Designing a nanobody against a bacterial glutaredoxin domain

The target is a glutaredoxin domain-containing protein from bacteria, and the binder is a nanobody. Structures and outcomes alike come from computation, not from experiment.

Target sequence: MTQPKQYIIYSTPTCGYCRLLKDWLTEQGVAFENVDVAMDPKRGQEMIQKTGQMGVPVSLITLADNREEIILGFDQRRIAALLGLPR

Starting nanobody: EVQLVESGGGLVRAGGSLRLSCAASLRTSGYYILLMGWFRQDPGKEREFVAAIFLSEGITSYPDSVKGRFTISKDNARNAVYLQMNNLKPEDTAVYYCAVELLGRGGPDDPLYWGQGTQVTVSS

Folding the sequences together gives this model.
């Protein structure tokens, strides 16, 4: 497992896929920052500007080699591949 | 669940203007609208983000391709948003889709809903 330099999750408190993603990352020992876009529309604007995506969850990941990756939705297989996690 | 009604598309000459409207009707209580927006799509391509607005504070977002030409606005009383499109160019030709993200108290998910789309055609 490779810890990212930064992992931001854009979410809302009632989003089921957001909860599943956060629960899975916690179980894998991956640190992340949760950003509630319902409570913080300015951070929601940031998400939309960076990704062109309105829906949540959105993962903005800075990898150990400084590459930035944007993952739309709870794409567990792609996130696991990026971080070297088991399925 | 939500029903979206889009209107205002049509044919316009380059340099002209159009105003799109989208009204949302919520079918059930316990949901409210977090944000609404517009995407556009050419045949065979992915949908492209055009504009978004958070209904609580009116914070907006636009890509560089439309910034300064398009303006999204809201009418919370009608659960509606409008897209004012000025200085239209042929590359703005597309089907424009309204989108809404709902927030529900104690609900399982924050669903994203799409309208049926309205055609905008900009002739040279």
């Amino acid at each position: 497992m490779t810890q990212p330099k930064q992992y931001i999750i854009y979410s809302t408190p009632t989003c089921g896929y957001c909860r599943l993603l956060k629960d899975w990352l916690t179980e894998q020992g991956v640190a992340f920052e949760n950003v509630d876009v319902a409570m913080d529309p300015k951070r929601g604007q940031e998400m939309i500007q960076k990704t062109g995506q309105m829906g949540v969850p959105v993962s903005l990941i800075t990898l150990a080699d400084n590459r930035e990756e944007i993952i739309l939705g709870f794409d567990q297989r792609r996130i696991a591949a990026l971080l070297g996690l088991p399925r | 669940e939500v029903q979206l009604v889009e209107s205002g598309g049509g044919l316009v000459r380059a340099g002209g203007s159009l105003r799109l409207s989208c009204a949302a009707s919520l079918r059930t209580s316990g949901y409210y609208i977090l944000l609404m927006g517009w995407f556009r799509q050419d045949p065979g391509k992915e949908r492209e983000f055009v504009a978004a607005i958070f209904l609580s504070e009116g914070i907006t977002s636009y890509p560089d391709s439309v910034k300064g030409r398009f303006t999204i606005s809201k009418d919370n009383a009608r659960n509606a948003v409008y897209l004012q499109m000025n200085n239209l160019k042929p590359e703005d030709t597309a089907v424009y889709y309204c989108a809404v993200e709902l927030l529900g108290r104690g609900g399982p998910d924050d669903p994203l809903y799409w309208g049926q789309g309205t055609q905008v055609t900009v002739s040279s």

Numbering runs sequentially along each chain. The target's site combines a helical face, including Pro41, Gln45, Ile48 and Gln49, with loops carrying Thr12, Ala38 and Met54. The binder's CDR2 lies against the helix, while CDR1, CDR2, CDR3 and framework residues surround Met54. Each variant is made from the best design so far, the incumbent, and compared with it. Edits always refer to the binder.

Problem. Is the variant with I59D in CDR2 and V100L in CDR3 predicted to bind worse than the incumbent?

Solution. Yes, worse. Ile59 packs against the target's Pro41, Lys42 and Gln45, whereas the shorter, charged aspartate keeps only Pro41. The binder's Ser61 also shifts its hydrogen bond from the target's Gln49 to the Gln45 backbone. Position 100 only grazes the target's Met54 either way, so lost packing at 59 is the likelier cause. Neither edit is kept.

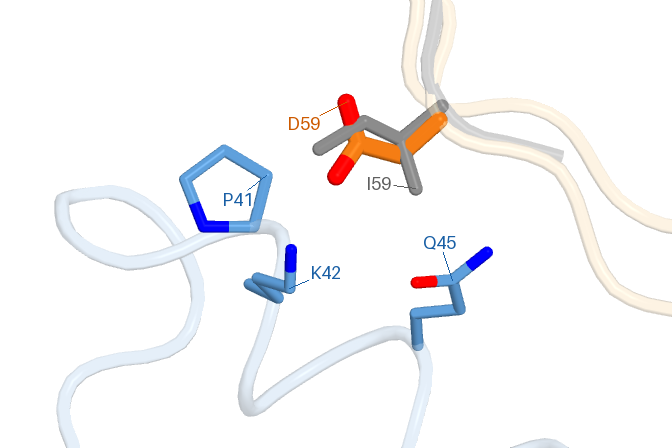
I59D beside the target's Pro41, Lys42 and Gln45, with the old side chain gray, the new one orange and target residues blue. Throughout, dashed lines are the polar contacts of just the one model drawn; a bond that most other predictions lack is treated as absent in the text.

Problem. Do F54L in CDR2 and L103T in CDR3 improve predicted binding?

Solution. No, it declines sharply, and the variant has no reliable placement. The binder's Phe54 covers the target's Pro41, Gly44 and Ile48, and Leu103 rests on the target's Thr12 and Ala38. Shrinking both may weaken two hydrophobic patches at once.

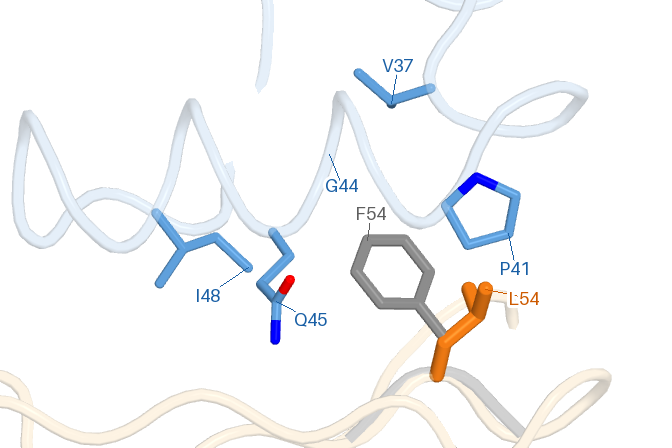
F54L overlaid on the incumbent's pose, near the target's Pro41, Gly44 and Ile48.

Problem. Could E101G and D109E, both in CDR3, tighten the modelled hold?

Solution. No, it is far looser, with no trustworthy pose. Glu101 only brushes the target's Thr12 and Met54 to Val56, and Asp109 its Tyr17. Such faint contacts do not explain the loss, though glycine may make the loop too flexible.

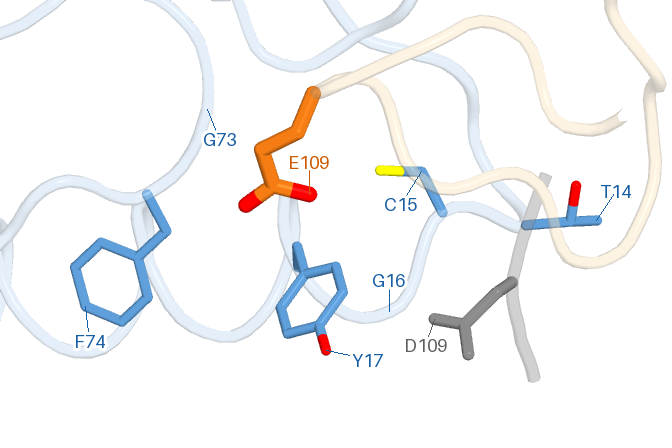
D109E overlaid on the incumbent's pose, near the target's Gly16 and Tyr17.

Problem. Would T60Q in CDR2, with A99I, G104S and D109W in CDR3, be expected to bind better or worse?

Solution. Much worse, and the binding position is uncertain. In the incumbent, Thr60 makes a backbone hydrogen bond to the target's Gln45 and Ala99 packs on its Met54, while Gly104 and Asp109 skim its Thr14 and Tyr17. All four replacements are larger, so crowding is plausible, but no single edit can be blamed.

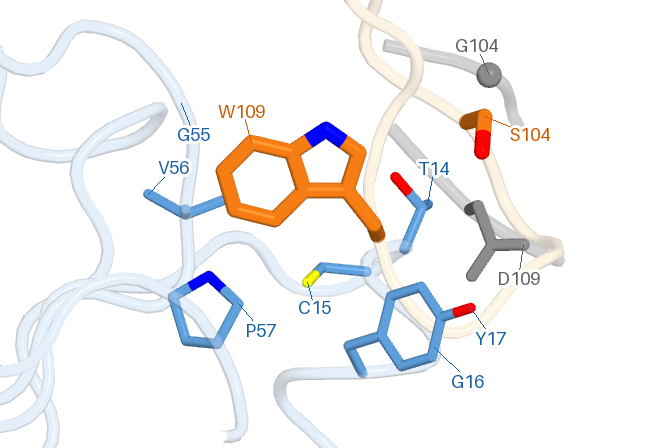
D109W and G104S overlaid on the incumbent's pose, near the target's Thr14 and Tyr17.

Problem. After T60V and S61A in CDR2 and A99M and L103F in CDR3, is the binder predicted to attach better?

Solution. No, less well. Val60 keeps the bond to the target's Gln45, as suits a backbone interaction. Ala61 still touches the target's Ile48 but lacks the hydroxyl that bonded to Gln49. Met99 stays on the target's Met54, though the binder's Leu112 leaves it, and Phe103 keeps the target's Ala38 but loses Thr12. These losses probably outweigh new packing by the binder's Leu34 and Phe49.

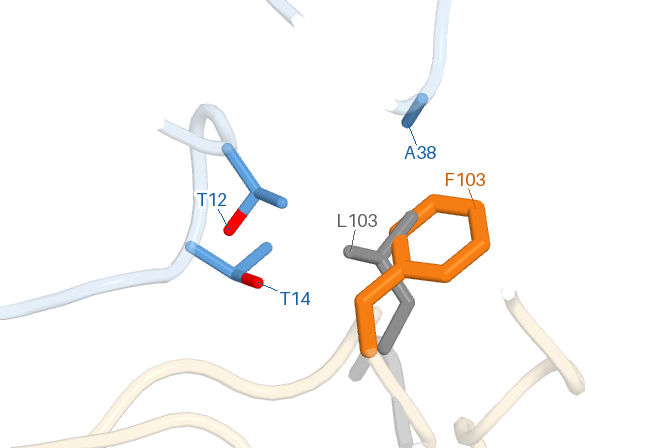
L103F beside the target's Thr12, Thr14 and Ala38.

Problem. Does S56R in CDR2 help or harm predicted binding?

Solution. It helps, and this variant becomes the incumbent. Ser56 grazes the target's Pro41, and arginine makes no lasting contact, so the contacts do not explain the gain.

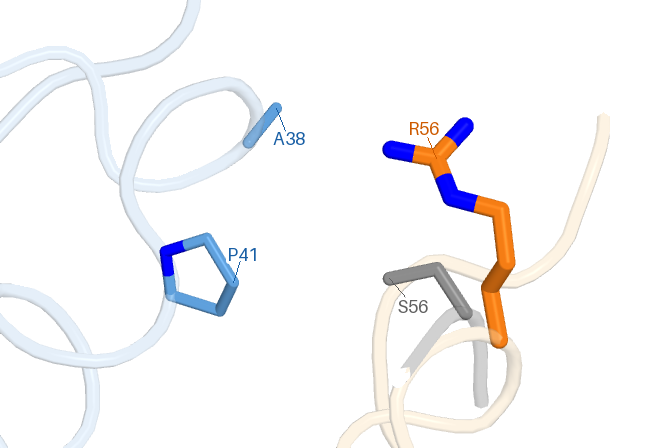
S56R near the target's Ala38 and Pro41.

Problem. Is the variant with G37P in CDR1 and E101P, L103Q and G104L in CDR3 predicted to bind worse?

Solution. Yes, far worse, without a dependable pose. Gly37 and Glu101 lie at the edge of the target's Met54, Leu103 packs on its Thr12 and Ala38, and Gly104 now makes a backbone hydrogen bond to its Thr14. Two prolines and two lost glycines could distort the backbone, while glutamine makes a hydrophobic contact polar.

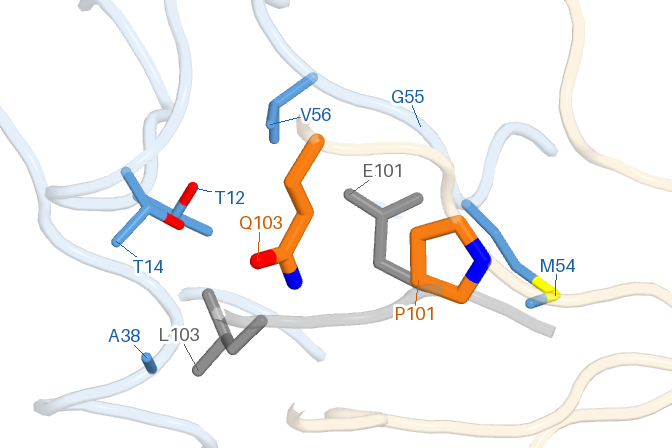
L103Q and E101P overlaid on the incumbent's pose, near the target's Thr12, Ala38 and Met54.

Problem. Do F54I in CDR2 and P108A in CDR3 improve computed binding?

Solution. No, it falls steeply. Ile54 keeps the target's Pro41 and Gly44 but trades Ile48 for Gln45. The binder's Ala52 loses the target's Met54, and Ile59 loses Lys42. Where Pro108 only skimmed the target's Gly16, alanine packs on Tyr17 and makes a backbone hydrogen bond to it. The binder's Glu101 also gains bonds to the target's Gly55 and Val56 backbone, but these gains evidently do not compensate.

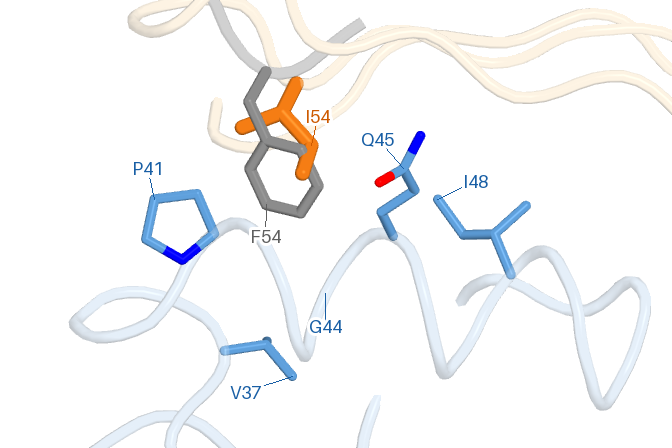
F54I beside the target's Pro41, Gly44, Gln45 and Ile48.

Problem. Could F54I alone give a tighter predicted hold?

Solution. No, a much looser one. The same shifts appear at binder positions 52, 54, 59 and 101, so this edit suffices for the damage. A flat ring probably lies over the target's Gly44, which has no side chain, and reaches Ile48 in a way that branched isoleucine cannot.

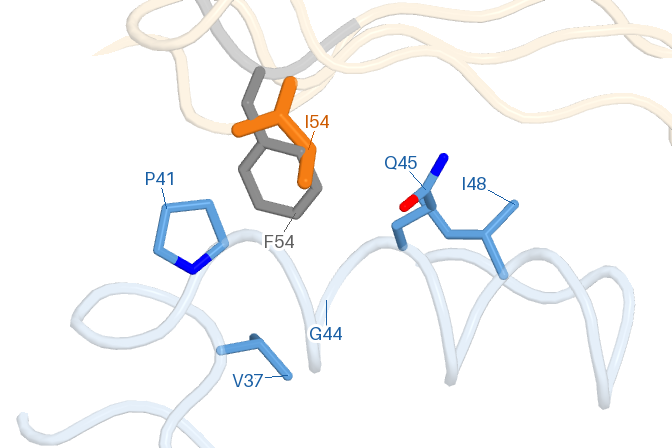
F54I among the target's Val37, Pro41, Gly44, Gln45 and Ile48.

Problem. Would L35I in CDR1 and L103V in CDR3 be expected to bind better or worse?

Solution. Neither; about the same. Ile35 keeps the target's Met54 and adds Ile48, while the shorter Val103 only brushes the Thr12 and Ala38 that leucine packed against. Gain and loss may cancel. The incumbent stays.

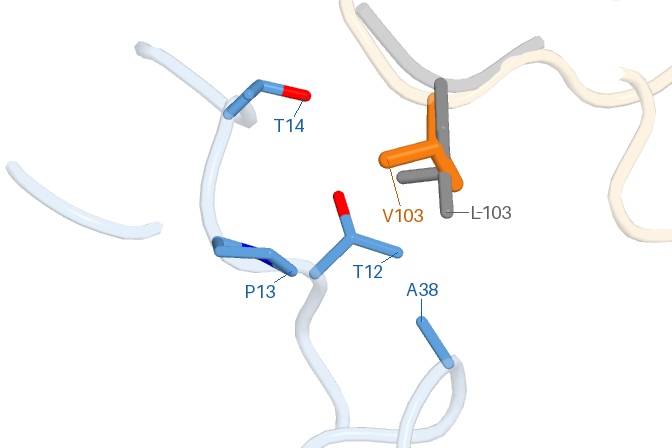
L103V beside the target's Thr12, Thr14 and Ala38.

Problem. After F54I in CDR2 and L112F in CDR3, does the modelled binder attach better?

Solution. No, far less well, and its placement is doubtful. Leu112 packs on the target's Met54 in the incumbent, but losing the binder's Phe54 is already costly alone, so this says little about L112F.

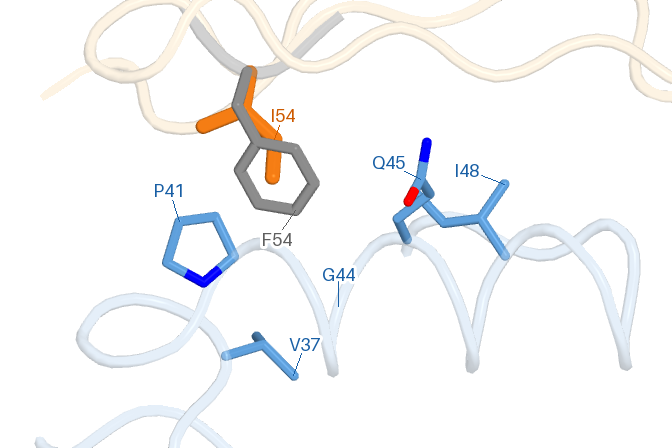
F54I overlaid on the incumbent's pose, near the target's Pro41, Gly44 and Ile48.

Problem. Do E101F and L112F, both in CDR3, help or harm predicted binding?

Solution. Neither, really. Phe101 packs on the target's Thr12 and Val56, where glutamate made only glancing contact with the site, and Phe112 meets the target's Met54 as leucine did. The binder's Pro108 gains packing and a backbone bond with the target's Tyr17. The extra contacts bring no clear benefit, and the incumbent stays.

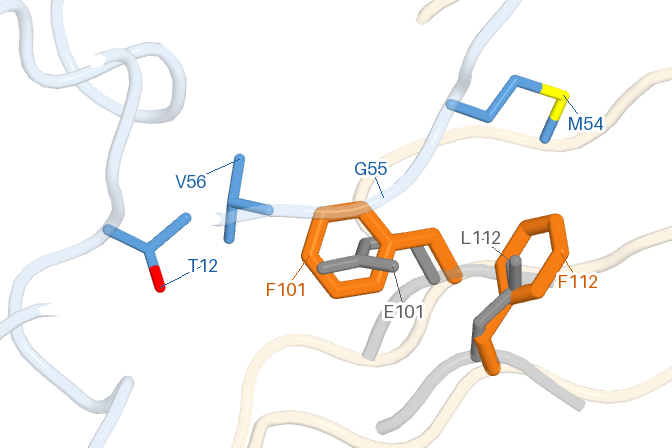
E101F and L112F beside the target's Thr12, Met54 and Val56.

Problem. Is the variant with L34I and G37I in CDR1 and E57M and T60Y in CDR2 predicted to bind worse?

Solution. Yes, much worse, with no convincing pose. The original residues meet the target's Ala38, Met54, Pro41 and Gln45, respectively. Added bulk at binder positions 37 and 60 may not fit, though the edits cannot be separated.

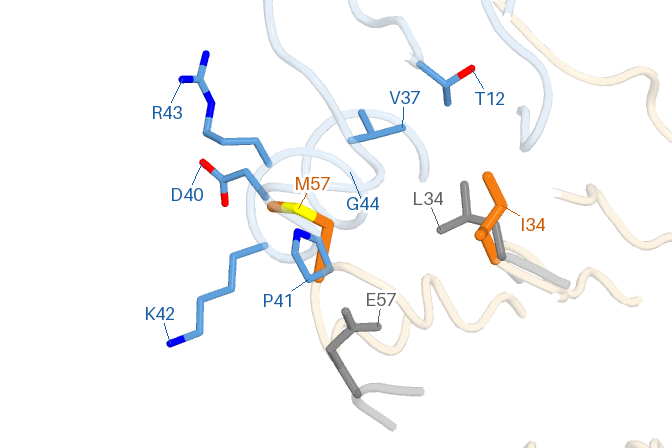
E57M and L34I overlaid on the incumbent's pose, near the target's Val37 and Pro41.

Problem. Do A52L, I59L and S61F in CDR2, with L103F in CDR3, improve predicted binding?

Solution. No, it drops greatly, and the pose is unreliable. The binder's small Ala52 and Ser61 both touch the target's Ile48, so larger residues could clash, and phenylalanine cannot make serine's bond to Gln49. The other edits reshape residues resting on the target's helix and on its Thr12 and Ala38.

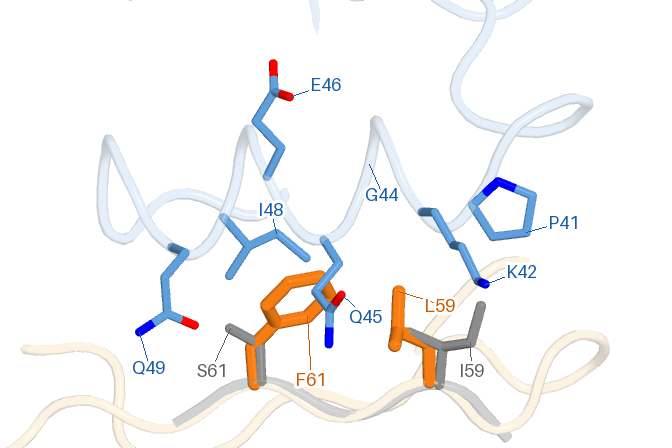
S61F and I59L overlaid on the incumbent's pose, near the target's Gln45, Ile48 and Gln49.

Problem. Could G30N and L35I in CDR1, with E101F and P108A in CDR3, tighten the computed hold?

Solution. Yes, it is tighter, and all four edits join the incumbent. Phe101 packs on the target's Thr12, Met54, Gly55 and Val56, a largely nonpolar patch that should suit a ring better than a charge. Ile35 keeps the target's Met54, Ala108 skims its Thr14 to Gly16, and position 30 still makes no stable contact. E101F brought no gain alongside L112F, so credit belongs to the combination.

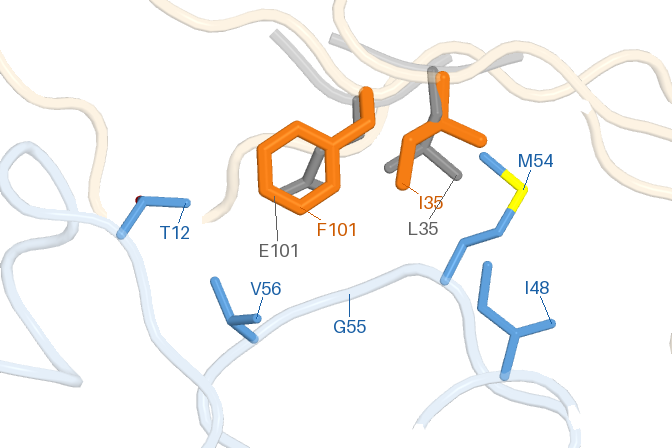
E101F and L35I beside the target's Thr12, Ile48, Met54, Gly55 and Val56.

Problem. Would L34G in CDR1 and F54H in CDR2 be expected to bind better or worse?

Solution. Far worse, with no secure placement. Glycine removes the side chain that packs on the target's Val37 and Ala38. Histidine keeps a ring but is smaller and more polar, probably a poor match for the target's Pro41 and Ile48.

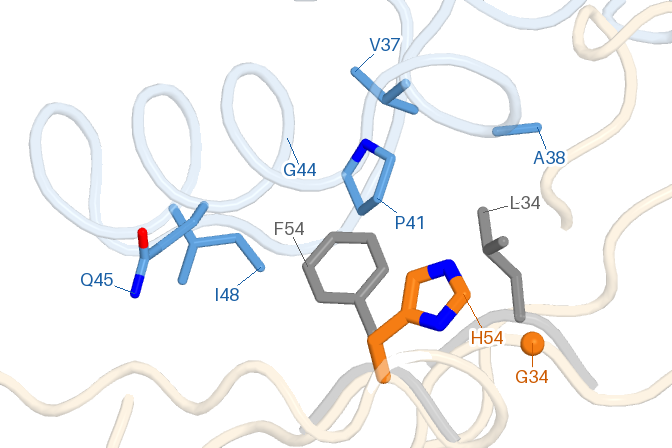
F54H and L34G overlaid on the incumbent's pose, near the target's Ala38, Pro41 and Ile48.

Problem. After A99V and P111Q in CDR3, is the binder predicted to attach better?

Solution. Yes, better, and both edits are kept. Valine packs on the target's Met54 as alanine did, perhaps more snugly. Gln111 gives up proline's faint contact with the target's Val56. The binder's Asp110 gains hydrogen bonds to the target's Thr12 and Thr14, while Asp109 leaves Tyr17. Removing proline may let the loop settle differently, but neither edit is tested alone.

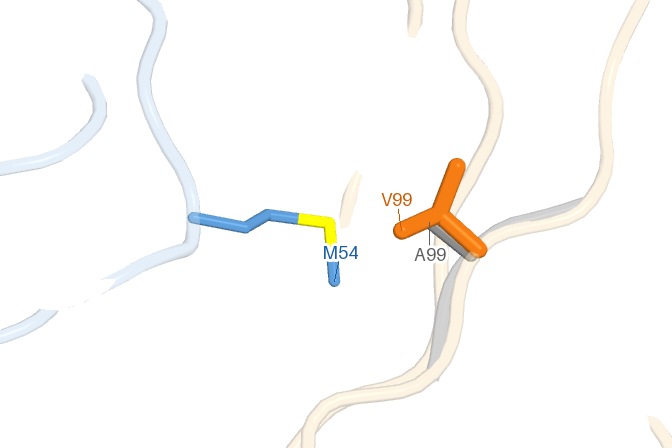
A99V beside the target's Met54.

This variant is the overall best, carrying G30N, L35I, S56R, A99V, E101F, P108A and P111Q. Its modelled interface is confident, and it is predicted to bind far better than the start.

Final nanobody: EVQLVESGGGLVRAGGSLRLSCAASLRTSNYYILIMGWFRQDPGKEREFVAAIFLREGITSYPDSVKGRFTISKDNARNAVYLQMNNLKPEDTAVYYCVVFLLGRGGADDQLYWGQGTQVTVSS

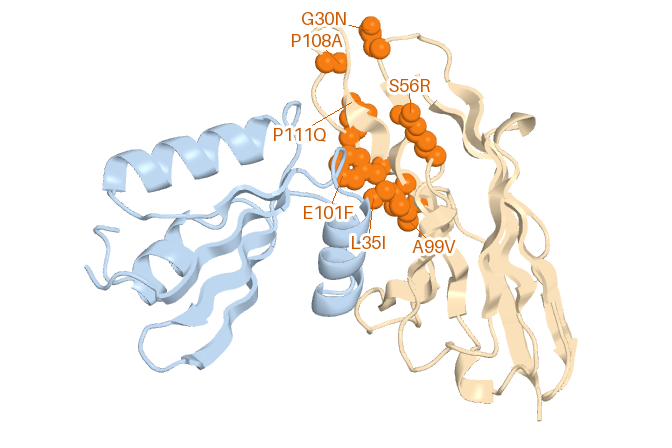
The final complex, with the target pale blue, the binder pale orange and side chains that differ from the start as orange spheres.

The predictions favor a hydrophobic collar around the target's Met54, formed by the binder's Ile35, Phe39, Ala52, Val99, Phe101 and Leu112. On the target's helix, they favor phenylalanine at binder position 54, isoleucine at 59 and a small hydrogen-bonding serine at 61, with backbone bonds from 60 and 62 to the target's Gln45 and Gln49. The binder's Leu34 and Leu103 cover the target's Ala38, and Asp110 supplies polar contacts to its Thr12 and Thr14. Arginine at 56 is favored for reasons the contacts leave open.

The clearest thing to avoid is replacing the binder's Phe54, since every variant that does so is predicted to bind far worse. With less certainty, because the edits come in groups, the predictions also discourage charge at 59, bulk at 37, 52 and 61, polar residues at 103, and glycine or proline at 101.